# A helical minibinder against a DUF4252 protein

The target, a DUF4252 domain-containing protein from Bacteroidales incertae sedis: MKRIVAIAALLMMALSAYAQSGKEIYNRYSGKKGVSSVYISPTMFGLMKELPDIHIESGDVNFGPIIKTFDGMYILSVEDSAIAADLEKEIGDMVSQGRFELLMEAVEESEKMRIYIVSKGDTVTDFLMLAHEPESASVISISGNMPMAELQKILSEAAE

The starting minibinder: DRREFVKLLFSAFRDFEETRRRAQESGGEDGAEEIATAALRFAIELILVVIAVLSSDDDDDDGKYESLLRIFERLRSSA

Co-folded model of the target and the binder:
Amino acid sequence: MKRIVAIAALLMMALSAYAQSGKEIYNRYSGKKGVSSVYISPTMFGLMKELPDIHIESGDVNFGPIIKTFDGMYILSVEDSAIAADLEKEIGDMVSQGRFELLMEAVEESEKMRIYIVSKGDTVTDFLMLAHEPESASVISISGNMPMAELQKILSEAAE
Amino acid sequence: DRREFVKLLFSAFRDFEETRRRAQESGGEDGAEEIATAALRFAIELILVVIAVLSSDDDDDDGKYESLLRIFERLRSSA
């Protein structure tokens, strides 16, 4: 029995090496030295009565409806080169498993930014941005149920 | 064009990281609220990039990135 439990624990550790979401990545790296972590809960959005708005000549663009679809926002900022390399590799492994769709890669000298989403039908359920360079990395993850129609409505309003 | 948009995108990212770093040095509840506000604003900017890419037919550069650049500049100038 003890050996079976030990083997199961090792298998669970091996399985957890393949993160499945940005929240899971956040949980694995939060608390390490050289890692800054911020979690913003849906309750926090409610307490921020004056959410950021965009004022244009035709009126304000309201982000409230889309922000209400967030289940959580997870931010890692890493300033340790070894941990940054681990994070980049782990995210690379996660996104290569096929759930994530790469929407944009931006490169400037040694800096790279990649933006991914996970969709289920007409709903974006995960958003992930990885920005990295040899000595540091930052990850922004949002989980939720973001309807594509609401996202497109916001873009249309911002373009007016 | 694409190069100008990419520079603006990285500039927005650096502005966020600078705010986060400064607010964490300040600490306390004020620092946490400042970080949350900056993060939400930057996330909105990133989400609009996502929308524009998904709504675009395509392909290349030109009008798509000029539209993104203009929208992104509006977002950053209206605080």

The site is largely hydrophobic. Binder helix 1 lies across the target's strands, reaching polar residues such as S77, E108 and S138. Helix 2 contacts both strands and helices, while helix 3 approaches the target's C-terminal end.

Every structure and effect described here is a computer prediction, and no binding has been measured. Mutations are always in the binder, and each variant is compared with its parent, the best design so far.

## Helix 3 and the strand-facing surface

S77A replaces a helix 3 serine with no lasting target contact. The mutation is predicted to be neutral. Alanine finds no partner either, so the hydroxyl seems dispensable in this parent.

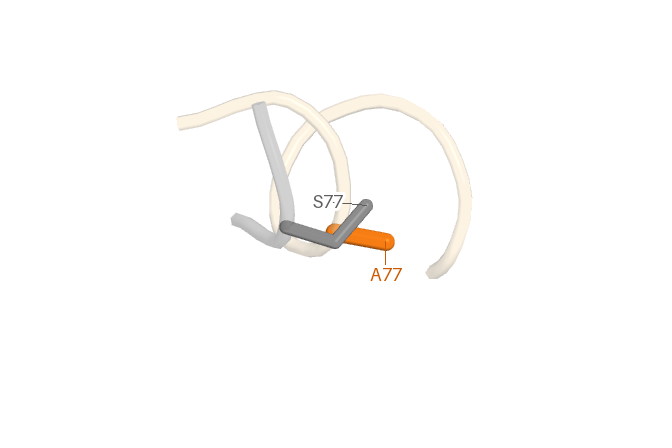
S77A, with no target residue near enough to draw; in the close-ups, old side chains are gray, new ones orange and target residues blue. Only one of the repeated predictions is pictured each time, with dashes for its possible hydrogen bonds; a bond that most other predictions lack is treated as absent in the text.

R14E reverses a charge paired with target E108 and E111, while A43V enlarges a residue resting on target M73. The predicted effect is neutral. E14 now faces a like charge in target E111, and V43 adds target I140 and I142. Extra packing may offset the lost salt bridges, or neither may matter much.

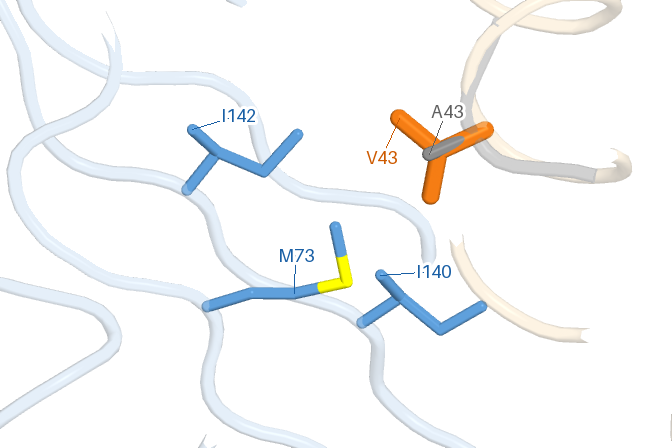
A43V with target M73, I140 and I142.

F13D and F42M replace two aromatic rings, the first against target M113, M129, A131 and S138, the second against target I140. Together they are predicted to destabilize the complex. M42 keeps its partner, but D13 offers only a hydrogen bond to target S138. Trading packing for a charge beside methionines is the likelier cost.

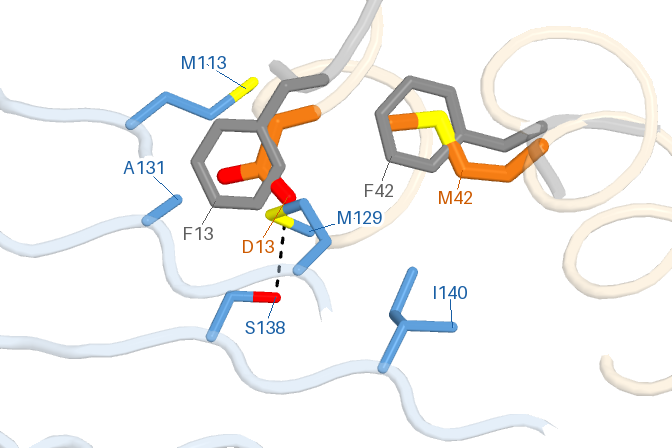
F13D and F42M with target M113, M129, A131, S138 and I140.

D1S alters the N-terminus, which has no steady target contact, and A43G removes the methyl group on target M73. This pair is predicted to be beneficial and becomes the parent. S1 remains free, G43 only grazes target M73 and I142, and binder I47 gains target I142. Glycine might let helix 2 settle differently, but the contacts offer no clear explanation, and neither mutation is tested alone.

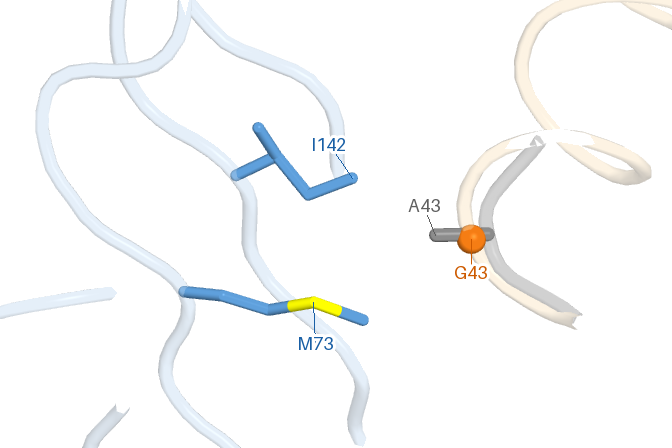
A43G with target M73 and I142.

## Helix 1 and contacts with the target's helices

F13H revisits the ring on target M113, M129, A131 and S138. It comes with L48F, at a leucine touching target F63, and S78A, at a loop serine without steady contact. The combination is predicted to be neutral, so the parent stays. H13 retains target M113 and hydrogen bonds to S138; F48 adds target I154, L155 and A158; A78 meets target I56. Histidine may preserve ring packing that aspartate cannot, though the other mutations could hide a cost.

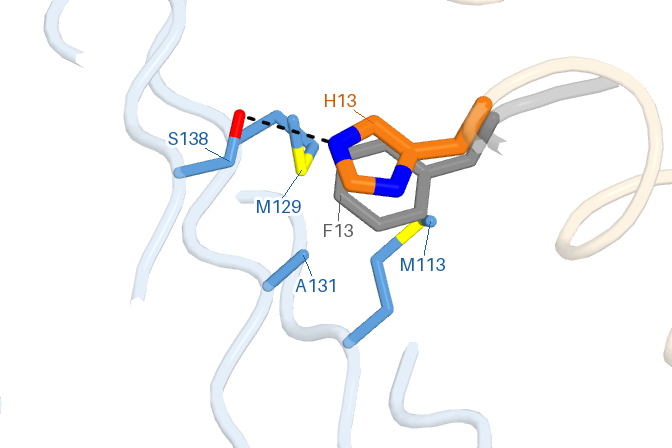
F13H with target M113, M129, A131 and S138.

Next, L48F, again at the leucine on target F63, joins R20F, which replaces an arginine hydrogen bonded to target S36 and S77 and paired with E79. No net change is predicted. F48 spreads as before, and F20 lies against target S36, V38, I75 and S77. Nonpolar contact may compensate for the lost polar bonds.

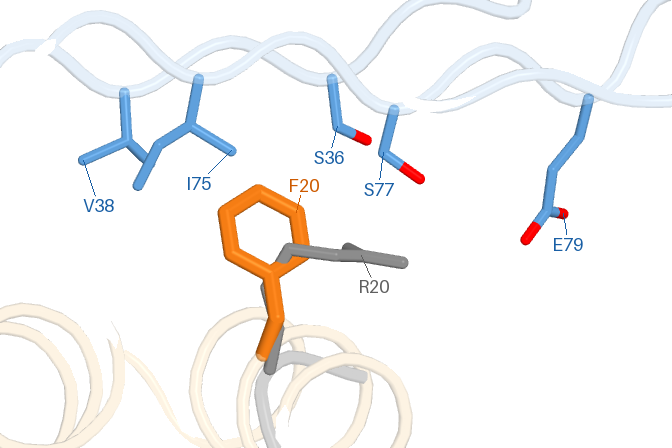
R20F with target S36, V38, I75, S77 and E79.

S67I changes a helix 3 residue that just brushes target A159. It is predicted to be neutral. Isoleucine only skims target L155 and A159, probably too lightly to matter.

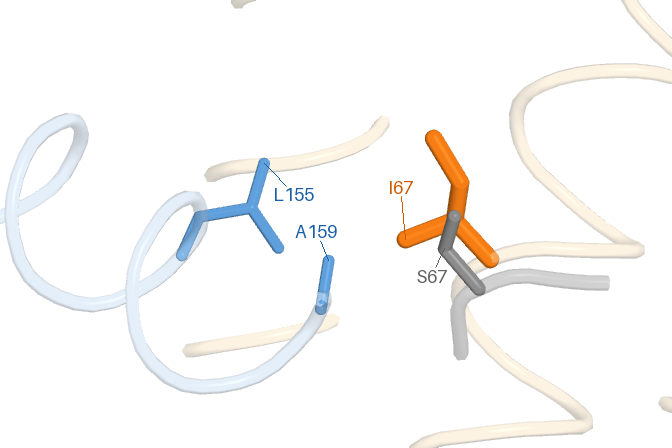
S67I with target L155 and A159.

L40I moves the branch point of a side chain packed against target F45, M48 and I67. The prediction is neutral. The same partners remain, suggesting that this patch accepts either shape.

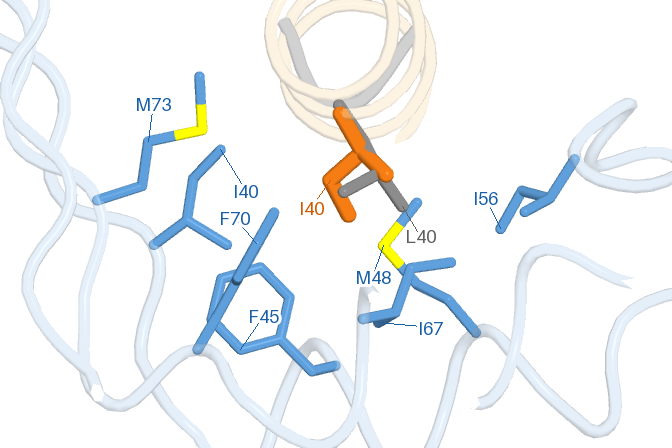
L40I amid target residues including F45, M48 and I67.

## The face of the target's sheet

L9F enlarges a leucine on target M104 and M113, and Q24F replaces a glutamine hydrogen bonded to target S36. The pair is predicted to be deleterious. F9 exchanges target M104 for I115 and M129, while F24 has no steady partner. The lost hydrogen bond or an awkward fit of the larger ring could be responsible.

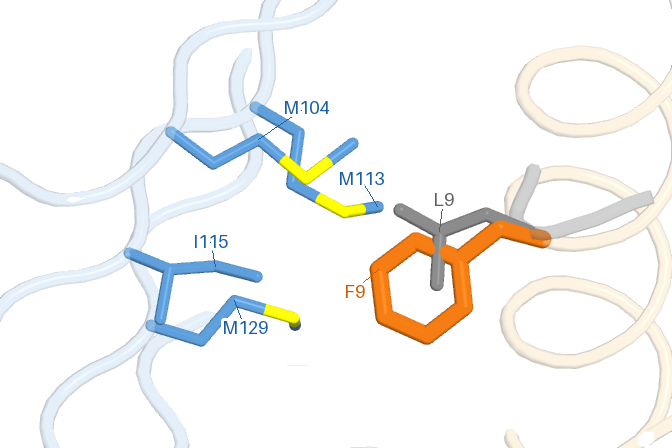
L9F with target M104, M113, I115 and M129.

E17I replaces the glutamate that hydrogen bonds to target S77 and S138. This single mutation is predicted to destabilize the complex severely. Isoleucine hardly reaches either serine and cannot accept their hydrogen bonds, which probably help hold helix 1 in place.

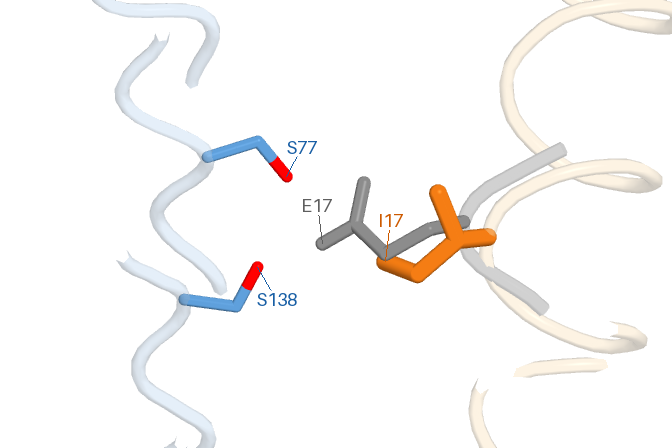
E17I with target S77 and S138.

L46E puts a charge where leucine contacts target F127, M129 and I140. A deleterious effect is predicted. Of these partners, glutamate keeps only F127. The likely penalty is lost packing plus a carboxylate shielded from water without a countercharge.

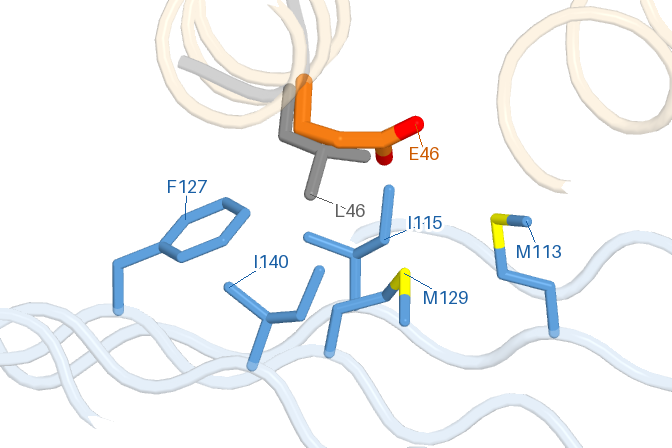
L46E amid target residues including F127, M129 and I140.

## Helix 2 and its flanking helices

L48F, L54R and L75V replace leucines that respectively contact target F63, rest on target L103 and I117, and graze target I56 and F63. The variant is predicted to stabilize the complex and becomes the parent. F48 lies among target F63, I66, I154 and L155. R54 contacts target M148 and hydrogen bonds to the backbone of G121, while V75 settles against target I56 and F63. Arginine plausibly suits this edge because it combines a nonpolar stem with a polar tip. Still, no mutation is isolated, and both earlier variants containing L48F are neutral.

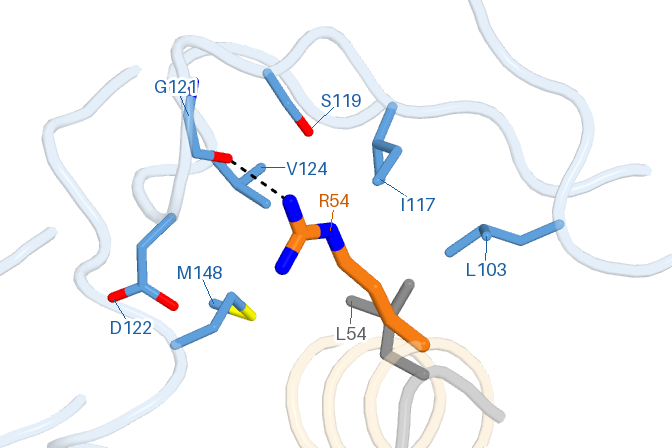
L54R amid target residues including L103, I117, G121 and M148.

F10H changes a ring lying along target A106 to E108 and E111 to M113. Alongside it, L40V shortens a residue on target F45, M48 and F70, and I47H replaces one among target I66, F70, F127, I142 and M146. The set is predicted to be deleterious. H10 gains hydrogen bonds to target E111 and nearby backbone, V40 exchanges target F70 for I67, and H47 loses target I66. A polar ring in the nonpolar pocket around position 47 is a plausible cause, though the effects cannot be separated.

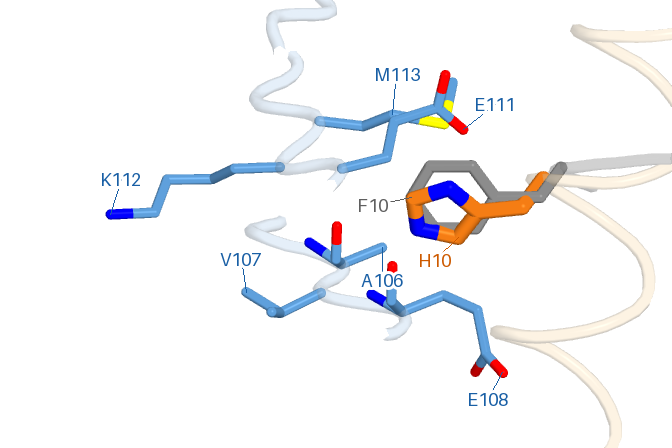
F10H with target A106, V107, E108, E111, K112 and M113.

A39T and F42N introduce polar groups where alanine meets target M73 and phenylalanine meets target M129 and I140. The variant is predicted to be strongly deleterious. It yields no reliable bound arrangement, so new contacts cannot be assigned. Crowding at 39 or lost hydrophobic bulk at 42 might explain this.

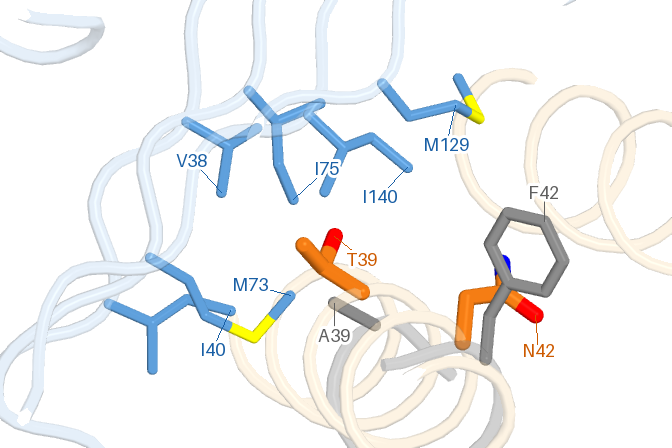
A39T and F42N, with the variant overlaid on the parent's pose, near target residues including M73, M129 and I140.

I71A trims a helix 3 residue packed against target L155, A158 and A159. The mutation is predicted to be beneficial and is carried forward. A71 keeps only target A158, which binder R74 now also packs against, and contacts shift around binder L40. Less bulk may let helix 3 seat better, but the contacts alone do not explain the gain.

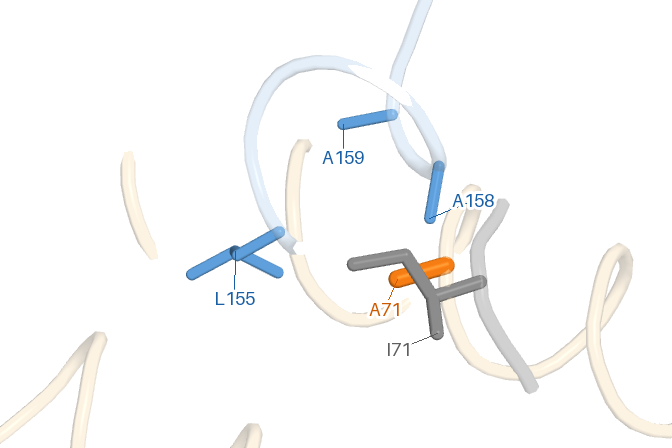
I71A with target L155, A158 and A159.

R21K changes an arginine in faint contact with target E79, and V50A shrinks a valine among target L103, I117 and F127. A large destabilization of the complex is predicted. K21 forms a salt bridge with target E79, but A50 retains only F127, and binder F42 and I47 also lose contacts. An underfilled pocket at 50 is the more likely cause.

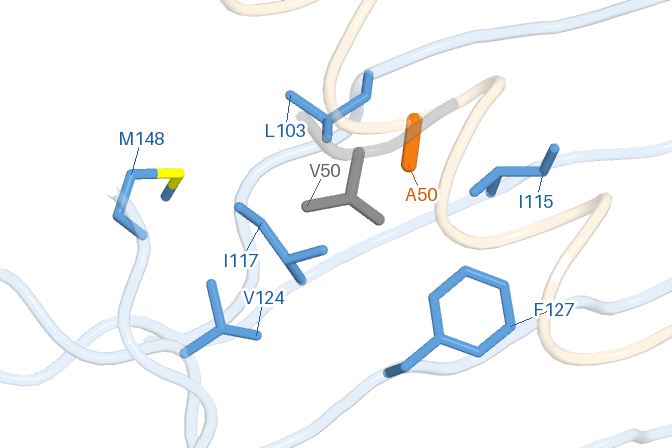
V50A amid target residues including L103, I117 and F127.

## What this target wants

The best design carries D1S, A43G, L48F, L54R, I71A and L75V. Its modelled interface is confident, and it is predicted to form a much more favorable complex than the starting design.

Its sequence: SRREFVKLLFSAFRDFEETRRRAQESGGEDGAEEIATAALRFGIELIFVVIAVRSSDDDDDDGKYESLLRAFERVRSSA

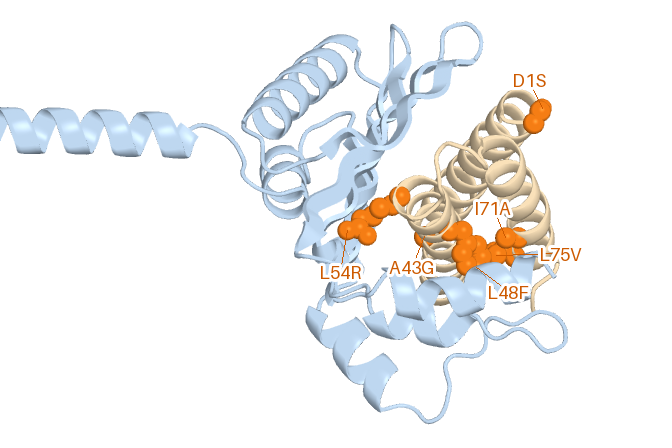
The final complex, with the target pale blue, the binder pale orange and side chains that differ from the start as orange spheres.

The predictions favor a hydrophobic face on binder helix 2, with F42, L46, I47 and V50 covering the target's sheet and nearby residues. Position 40 accepts leucine or isoleucine. On helix 1, they favor keeping rings at 10 and 13 and a hydrogen bond acceptor, E17, for target S77 and S138. The single mutations give the clearest evidence: polar at 17, nonpolar at 46 and small at 71.

Glycine at 43, phenylalanine at 48, arginine at 54 and valine at 75 are favored only as parts of combinations. The predictions argue against acidic groups on the hydrophobic sheet and against a greasy replacement for E17. More tentatively, they discourage polar residues at 39, 42 and 47, a smaller residue at 50, and paired phenylalanines at 9 and 24.